Student: A phenylalanine sits in a loop at the site on this target, a lytic polysaccharide monooxygenase from leotiomyceta. The binder is an antibody Fv, numbered sequentially along each chain.

The target is: MRTSIVVALSSLSLTVMGCSTVTKVTHTFYGYPDNDPAGPATAYDCGRGFKAGGTGTYTDPLTFASAPGEFTQCEVIYDPYLRKYLRFEDYCAQCTTDWKANPKINHIDVWTGSTTVNGGQNQIQCENDLTPADRSQTIVRQPSANLPVDKTALYVKGASPACRTSHIYNSYNIRDYC

The starting Fv is: VH: EVQLVESGGGLVQPGGSLRLSCAASEFDIEDFDMSWVRQAPGKGLEWVSVIRVEGKTYYADSVKGRFTISRDNSKNTLYLQMNSLRAEDTGVYYCARDYKSALDYWGQGTLVTVSS VL: DIQMTQSPSSLSASVGDRVTITCQASQDIKTKLNWYQQKPGKAPKLLIFDAEFLMTGVPSRFSASGSGTDFTFTISSLQPEDIATYYCHQGYSYPYTFGQGTRLEIK

The two are predicted to dock like this:
């Protein structure tokens, strides 16, 4: 620290917990038609009443599912691939299998689409089209609250286009976000 | 297919103790909340206890302080330690997997009879 | 604790009849209401999850709806194999609580 560290090497700043990054994160997508069971229900109540949702802002993060123990329940992360804040609100069976692998595989499964309208096979195809290569993305844990947000919904049944693949971001510098 | 098999039931006098076991197969119990539910003869279902994935436990008021839920993940087995048993603890005890706040798989149950 | 009141406590109907069972929660439980079938001498089986969603393999004659405090379970055309006791269950908060059950018989 330019000031007190020379003076107070020892504390201060010790540190405010800052953000951190996790690389090689597998991203998959799910929603109403392929949830288990189908519908909007989630495993954890993070203030949404056990339902998926969110616009992707810091105060209204988009639901993601993952493995117990990989993230803390209701933890908020930032995802540069989507330019959205995400919150760990649900259990993901494949993510849990991946987290028990050796070596462990980081995996998030991100909610897409409506919580009331079944998007059917068109939505499932959109989920596949949104999915990047395995282990290809980086996320930010303990993100600052002021990162840029794209609130565009990734799937809207009946829209033109219904699947919004133009709102994924394959090229980013993680240093811009952490 | 998912299976849950309870054991350890039997006849015990009031004030006695029993330990119930529930062996799980085709899934890892460390990944799910797990509950015990009991049913007195001819009566309805009563939830007894849960152990959550993170290890936190909750109990029905009727058993709090007397029963302890636990698990051994290496043996894929859930336990219920029942102490200071009373006649009203008599019933069939089921273990169940708790998924999204619903009990989606149940064992066949083990009978506990508390009688003098 | 959340009290679950189930009606009726018993019911006799003919094959092909529509059967309706209701469940009322003493406070708002959102949609965290599940329905179980228990045949004599067997463990309960989850039929309907989160107020309305059928579990895999459950016949389409079963349905349910509701939110908040009032929930309904329906068998559209009763079959002989549907003889059982049916329970509602709230999964909203601990302790979980069940309705007292509805025993369904064929006339």
């Amino acid at each position: 620290m330019r000031t007190s560290i020379v003076v107070a090497l020892s504390s201060l700043s010790l540190t405010v917990m800052g953000c951190s990054t996790v690389t090689k994160v597998t991203h998959t997508f799910y929603g109403y038609p392929d949830n288990d069971p189908a519908g909007p229900a989630t495993a954890y109540d993070c203030g949404r009443g056990f339902k998926a949702g969110g616009t992707g802002t810091y105060t209204d993060p988009l639901t993601f599912a993952s493995a117990p123990g990989e993230f803390t329940q209701c933890e908020v992360i930032y995802d540069p691939y989507l330019r959205k804040y995400l919150r760990f609100e649900d259990y993901c069976a494949q993510c849990t299998t991946d987290w028990k692998a050796n070596p462990k595989i980081n995996h998030i499964d991100v909610w897409t689409g409506s919580t009331t309208v079944n998007g059917g096979q068109n939505q499932i195809q959109c989920e596949n089209d949104l999915t990047p290569a395995d282990r290809s993305q980086t996320i930010v844990r303990q993100p600052s609250a002021n990162l840029p947000v794209d609130k565009t919904a990734l799937y809207v049944k009946g829209a033109s286009p219904a699947c919004r693949t133009s709102h994924i971001y394959n090229s980013y510098n993680i240093r811009d976000y952490c | 297919e998912v299976q849950l098999v309870e054991s350890g039931g039997g006849l015990v006098q009031p004030g006695g103790s029993l330990r119930l076991s529930c062996a799980a197969s085709e899934f890892d119990i460390e990944d799910f909340d797990m509950s015990w539910v009991r049913q007195a003869p001819g009566k309805g279902l009563e939830w007894v206890s849960v152990i959550r994935v993170e290890g936190k436990t909750y109990y029905a008021d009727s058993v709090k302080g007397r029963f302890t839920i636990s698990r051994d993940n290496s043996k894929n087995t859930l336990y219920l330690q029942m102490n200071s048993l009373r006649a009203e603890d008599t019933g069939v005890y089921y273990c169940a997997r708790d998924y999204k706040s619903a009990l989606d798989y149940w064992g066949q149950g083990t009978l506990v009879t508390v009688s003098s | 604790d959340i009290q679950m009141t189930q009606s009726p406590s018993s019911l006799s109907a003919s094959v092909g009849d529509r059967v309706t069972i209701t469940c009322q929660a003493s406070q708002d439980i959102k949609t965290k209401l599940n329905w179980y079938q228990q045949k004599p001498g067997k463990a309960p089986k989850l039929l309907i999850f989160d107020a309305e969603f059928l579990m895999t393999g459950v016949p389409s004659r079963f349905s349910a709806s509701g939110s908040g405090t009032d929930f309904t379970f329906t068998i559209s055309s009763l079959q002989p194999e549907d003889i059982a006791t049916y329970y509602c269950h709230q999964g909203y908060s601990y302790p979980y609580t069940f309705g007292q059950g509805t025993r369904l018989e064929i006339k």

How should I read the comparisons around that residue, target F50, and its neighbours?

Tutor: All structures and binding effects here are computed, and none is measured. Each mutant is built on, and compared with, the best design so far, the incumbent.

Student: What does heavy R52Q do?

Tutor: It is predicted to bind more tightly and becomes the incumbent. The arginine in CDR-H2 only grazes target Q73, and the glutamine has no lasting contact. Shedding a long, charged side chain that does little may help, but the contacts don't explain the gain.

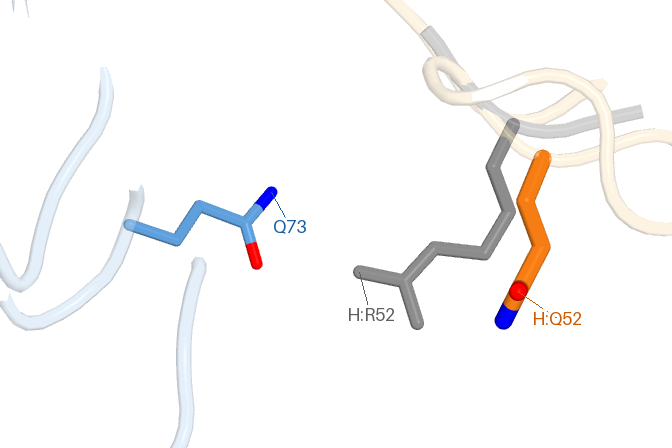
Heavy R52Q near target Q73, with the old side chain gray, the new one orange and target residues blue. Throughout, dashed lines are the polar contacts of just the one model drawn; some don't hold up in repeat predictions, and the text doesn't count them.

Student: And heavy Y99K, in CDR-H3?

Tutor: This is predicted to stabilize the complex, so it stays. The tyrosine hydrogen-bonds to the backbone of target D36 and rests against target Y91. The lysine lies along target D36 and P37 and forms a salt bridge with D36. That charge pairing plausibly outweighs the losses elsewhere, which include the salt bridges from heavy D28 and E30 to target K100.

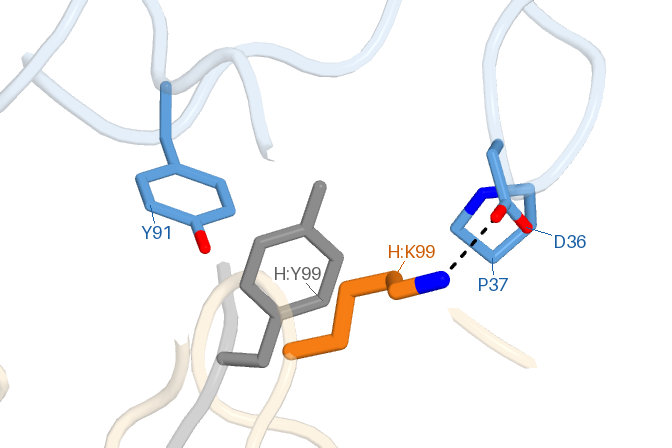
Heavy Y99K with target D36, P37 and Y91.

Student: What about heavy F32Y + light Y92L?

Tutor: The pair is predicted to bind more tightly, and both carry forward. Heavy 32 sits against target Y91 and A93 before and after, and light 92 likewise keeps touching target F50. What is new is a salt bridge from light K30 to target D45. That may contribute, but neither mutation can be credited alone.

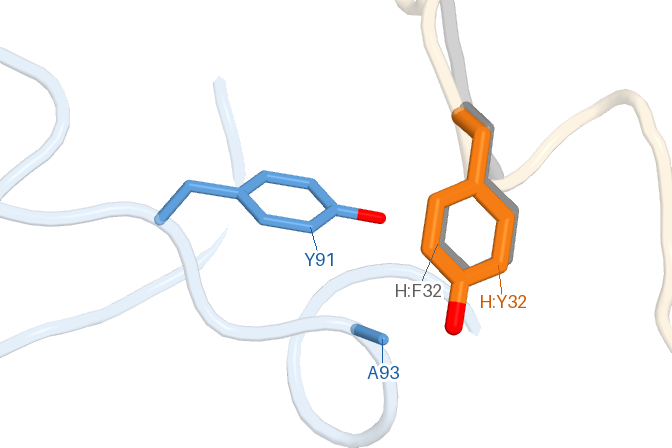
Heavy F32Y with target Y91 and A93.

Student: How does light I29V + K32A fare?

Tutor: It is predicted to destabilize the complex greatly and is dropped. In the incumbent's CDR-L1, K32 leans on target F50, while I29 has no persistent target contact. The mutant cannot be placed reliably. Alanine may be too short to cover the ring, or valine may support the loop less well; the two effects aren't separable.

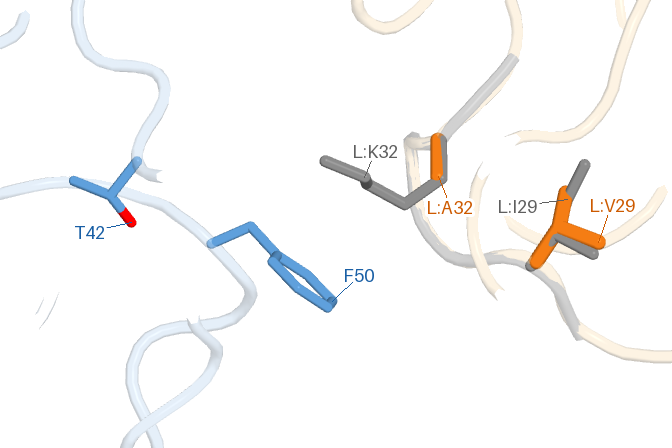
Light I29V + K32A laid onto the incumbent's pose, with target T42 and F50.

Student: What happens with heavy D33P?

Tutor: Far weaker binding is predicted, so the aspartate remains. It has no regular contact with the target, yet the proline mutant has no dependable binding pose. Proline restricts the backbone and lacks an amide hydrogen, so it may distort CDR-H1.

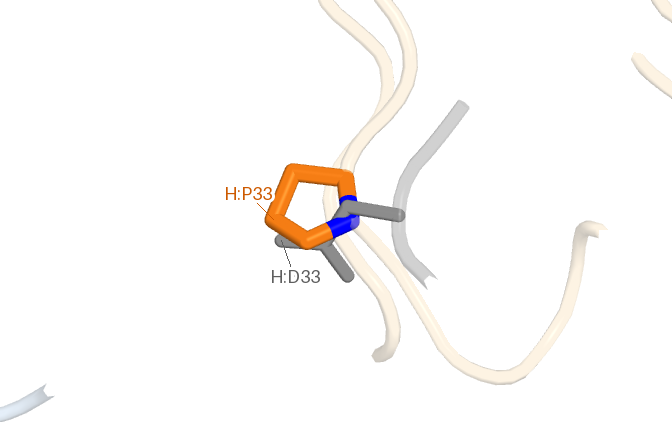
Heavy D33P, with no target residue close enough to draw.

Student: And light M55Q, in CDR-L2?

Tutor: That is predicted to bind much more weakly, and the incumbent stands. Methionine nestles against target P37, whereas glutamine makes no consistent contact. The two are similar in length, which suggests that the proline ring needs a nonpolar partner.

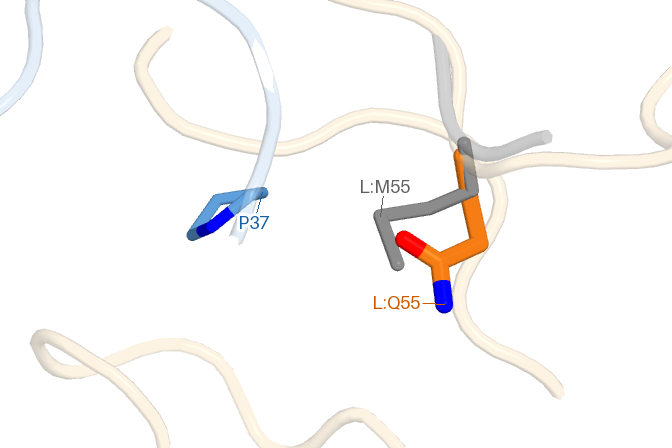
Light M55Q with target P37.

Student: What comes of heavy D31L + light D50Q?

Tutor: Together they are predicted to stabilize the complex, giving a new incumbent. Heavy L31 keeps the backbone hydrogen bond to target Y91 and the packing against target T96, but gives up the aspartate's hydrogen bond to target T97. Light 50 trades its salt bridge with target K51 for a hydrogen bond to the backbone of target F50. Light E52 now pairs with K51, which loses its bond to light T31. Heavy V53 also reaches target Y91, and heavy K100 bonds to the backbone of target D36. This mutant alone can't apportion the credit.

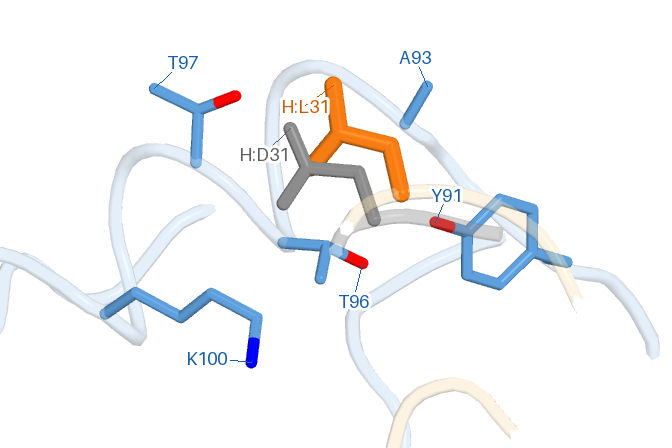
Heavy D31L with target Y91, A93, T96, T97 and K100.

Student: What does heavy E54K change?

Tutor: It is predicted to bind more weakly and isn't kept. Both side chains touch target P68 from CDR-H2, but only glutamate hydrogen-bonds to the backbone of target G69. A carboxylate can accept a bond from a backbone amide and lysine cannot, which may be the reason. Heavy K100 also loses its bond to target D36.

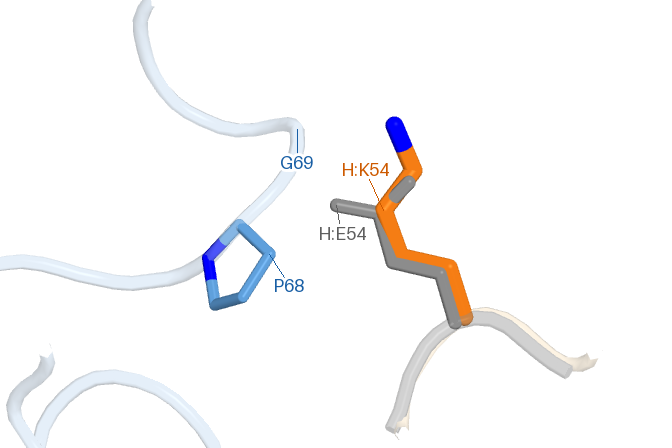
Heavy E54K with target P68 and G69.

Student: How about heavy K100G?

Tutor: The prediction is a severely destabilized complex, so the lysine stays. From CDR-H3 it forms a salt bridge with target D90, hydrogen-bonds to target N35 and the backbones of D36 and A41, and lies against T42 and A43. Glycine keeps none of this. The lysine appears to be an anchor, its hydrocarbon stem packed and its charged tip surrounded by oxygens.

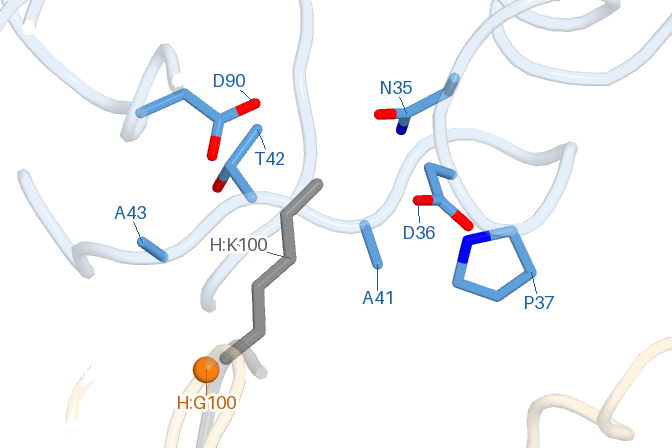
Heavy K100G with target N35, D36, P37, A41, T42, A43 and D90.

Student: What follows from heavy L31Y?

Tutor: It is predicted to bind far more weakly, and leucine is retained. Tyrosine keeps the backbone bond to target Y91 and extends the packing from target T96 to T97 and K100. However, heavy K100 loses its bond to target D36. Perhaps the bulky ring against the target helix nudges the Fv out of its best fit.

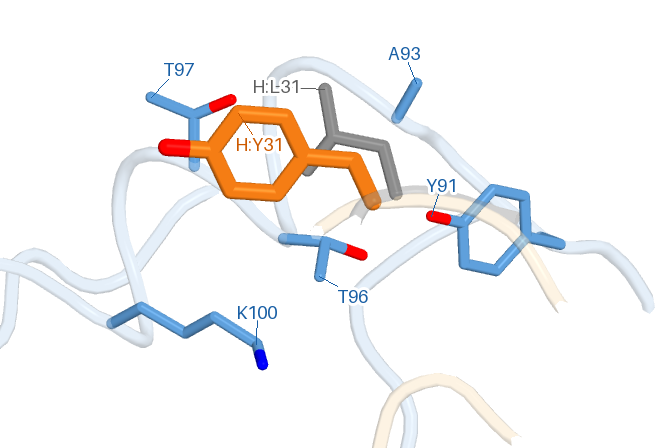
Heavy L31Y with target Y91, A93, T96, T97 and K100.

Student: And heavy L31D + K99Y?

Tutor: Restoring these starting residues is predicted to destabilize the complex sharply, so neither returns. The aspartate regains its hydrogen bond to target T97. The tyrosine touches target D36 and Y91 and bonds to the D36 backbone, but the salt bridge is gone. Heavy K100 also loosens its hold on target D36 and T42. The result agrees with the earlier preference for lysine at heavy 99.

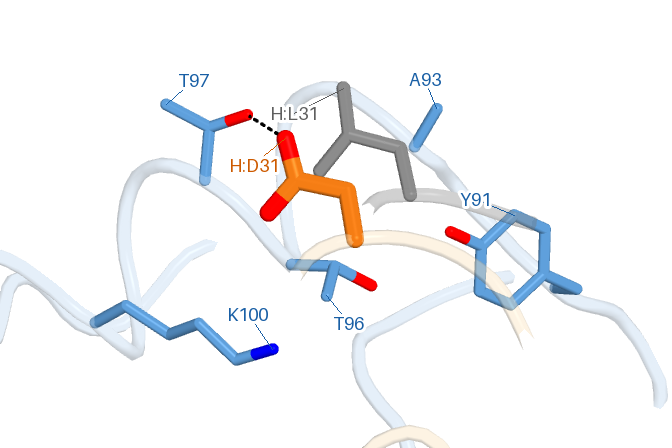
Heavy L31D with target Y91, A93, T96, T97 and K100.

Student: What about light Q50W?

Tutor: Much weaker binding is predicted, and the incumbent is unchanged. Glutamine hydrogen-bonds to the backbone of target F50, while with tryptophan no trustworthy pose emerges. The large, rigid ring probably doesn't fit against this target loop.

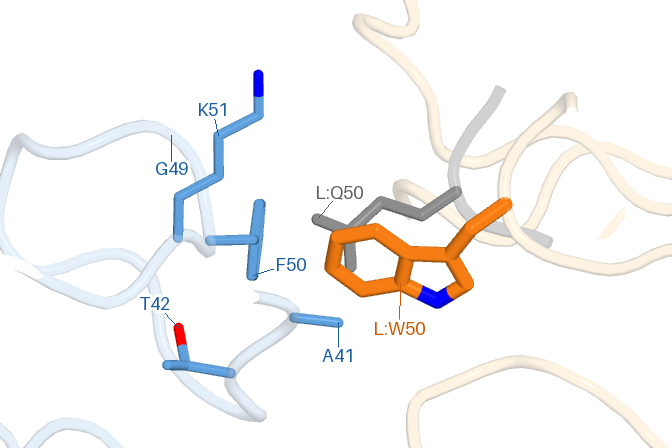
Light Q50W with target A41, T42, G49, F50 and K51.

Student: What does heavy L31D do by itself?

Tutor: It is predicted to bind more weakly, so leucine stays. Aspartate again bonds to target T97, but heavy V53 loses target Y91, heavy K99 loses target P37, and heavy K100 loses its bond to target D36. This isolates a benefit of leucine, perhaps because a medium-sized nonpolar side chain seats better on the helix. The drop is smaller than with heavy K99Y included, again favoring that lysine.

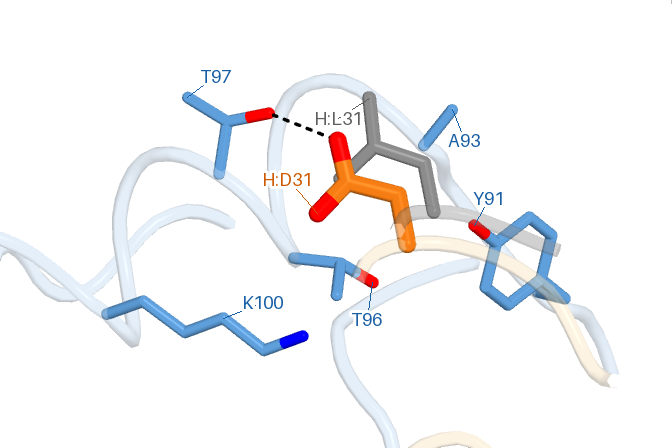
Heavy L31D with target Y91, A93, T96, T97 and K100.

Student: How does light F53Y compare?

Tutor: Predicted binding is about the same, and the incumbent holds. Phenylalanine in CDR-L2 touches target P40 and K51, and tyrosine keeps only P40. Heavy V53 also slips off target Y91, so neither lost contact seems decisive by itself.

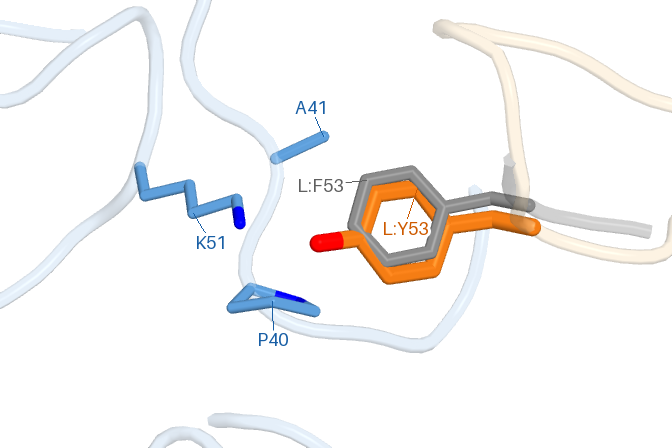
Light F53Y with target P40, A41 and K51.

Student: And heavy L31W + light F53V?

Tutor: This mutant is predicted to destabilize the complex greatly and is set aside. The Fv adopts a different pose. Heavy 31 leaves target Y91 and T96 for P40, K51 and T116, while light 53 leaves target P40 and K51 for P68 and Y91. Excess bulk at heavy 31 would fit the tyrosine result there, but the valine may share the blame.

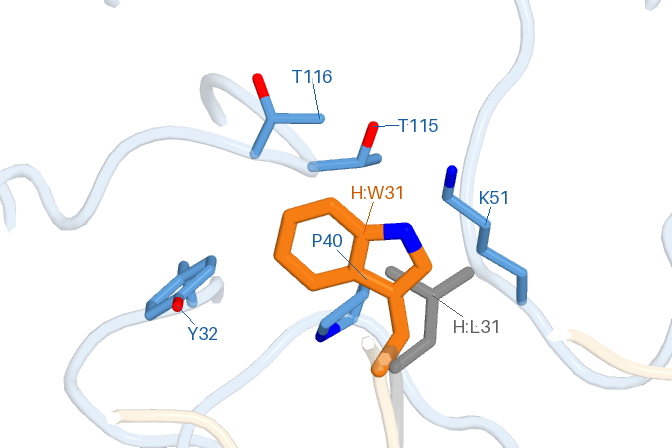
Heavy L31W, with the old binder laid onto the new pose, near target Y32, P40, K51, T115 and T116.

Student: What happens with light F53L?

Tutor: No real change in binding is predicted, so phenylalanine remains. Leucine keeps target P40 and loses K51, while heavy K100 gains packing against target A41 and light Q50 against target F50. Covering P40 apparently doesn't require an aromatic ring.

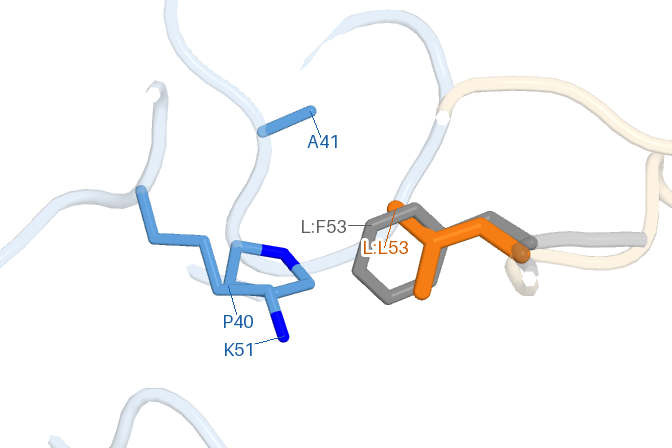
Light F53L with target P40, A41 and K51.

Student: What about heavy L31D + A102S?

Tutor: It is predicted to bind far more weakly and isn't adopted. Aspartate bonds to target T97 but leaves T96, and heavy V53, K99 and K100 suffer the same losses as with L31D alone. Neither alanine nor serine at heavy 102 holds a target contact. The larger drop suggests that serine adds a cost, perhaps through the shape of CDR-H3, though its contacts give no explanation.

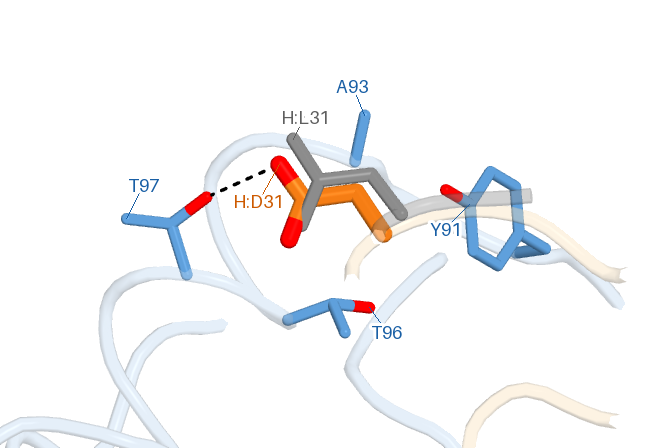
Heavy L31D with target Y91, A93, T96 and T97.

Student: Which design comes out best overall?

Tutor: The one carrying heavy D31L + F32Y + R52Q + Y99K and light D50Q + Y92L. It is predicted to bind far more tightly than the start, with a confidently modelled interface.

Its sequence is: VH: EVQLVESGGGLVQPGGSLRLSCAASEFDIELYDMSWVRQAPGKGLEWVSVIQVEGKTYYADSVKGRFTISRDNSKNTLYLQMNSLRAEDTGVYYCARDKKSALDYWGQGTLVTVSS VL: DIQMTQSPSSLSASVGDRVTITCQASQDIKTKLNWYQQKPGKAPKLLIFQAEFLMTGVPSRFSASGSGTDFTFTISSLQPEDIATYYCHQGLSYPYTFGQGTRLEIK

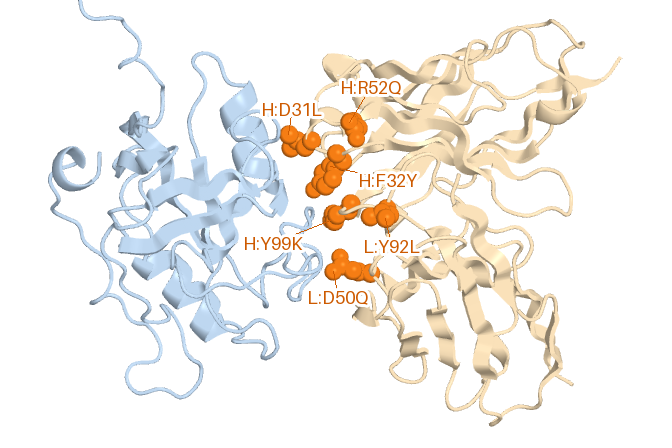
The final complex, with the target pale blue, the binder pale orange and side chains that differ from the start as orange spheres.

Student: So what does this target want from a binder?

Tutor: The predictions favor two lysines in CDR-H3: heavy K100 reaching target D90, and heavy K99 pairing with target D36. They prefer leucine at heavy 31 against target T96, glutamate at heavy 54 beside target G69, and methionine at light 55 on target P37. Light 53 covers target P40 about equally well as phenylalanine, tyrosine or leucine.

Around target F50, the best design uses light K30, K32 and Q50, with salt bridges from light K30 to target D45 and light E52 to target K51. Their individual worth is less certain.

The predictions argue against aspartate or large aromatics at heavy 31, tryptophan at light 50, and stripping the side chain from heavy 100. They also discourage proline at heavy 33 and trimming light 29 and 32 together. Positions that don't touch the target can still matter, and extra contacts at one residue may come at the expense of the overall fit.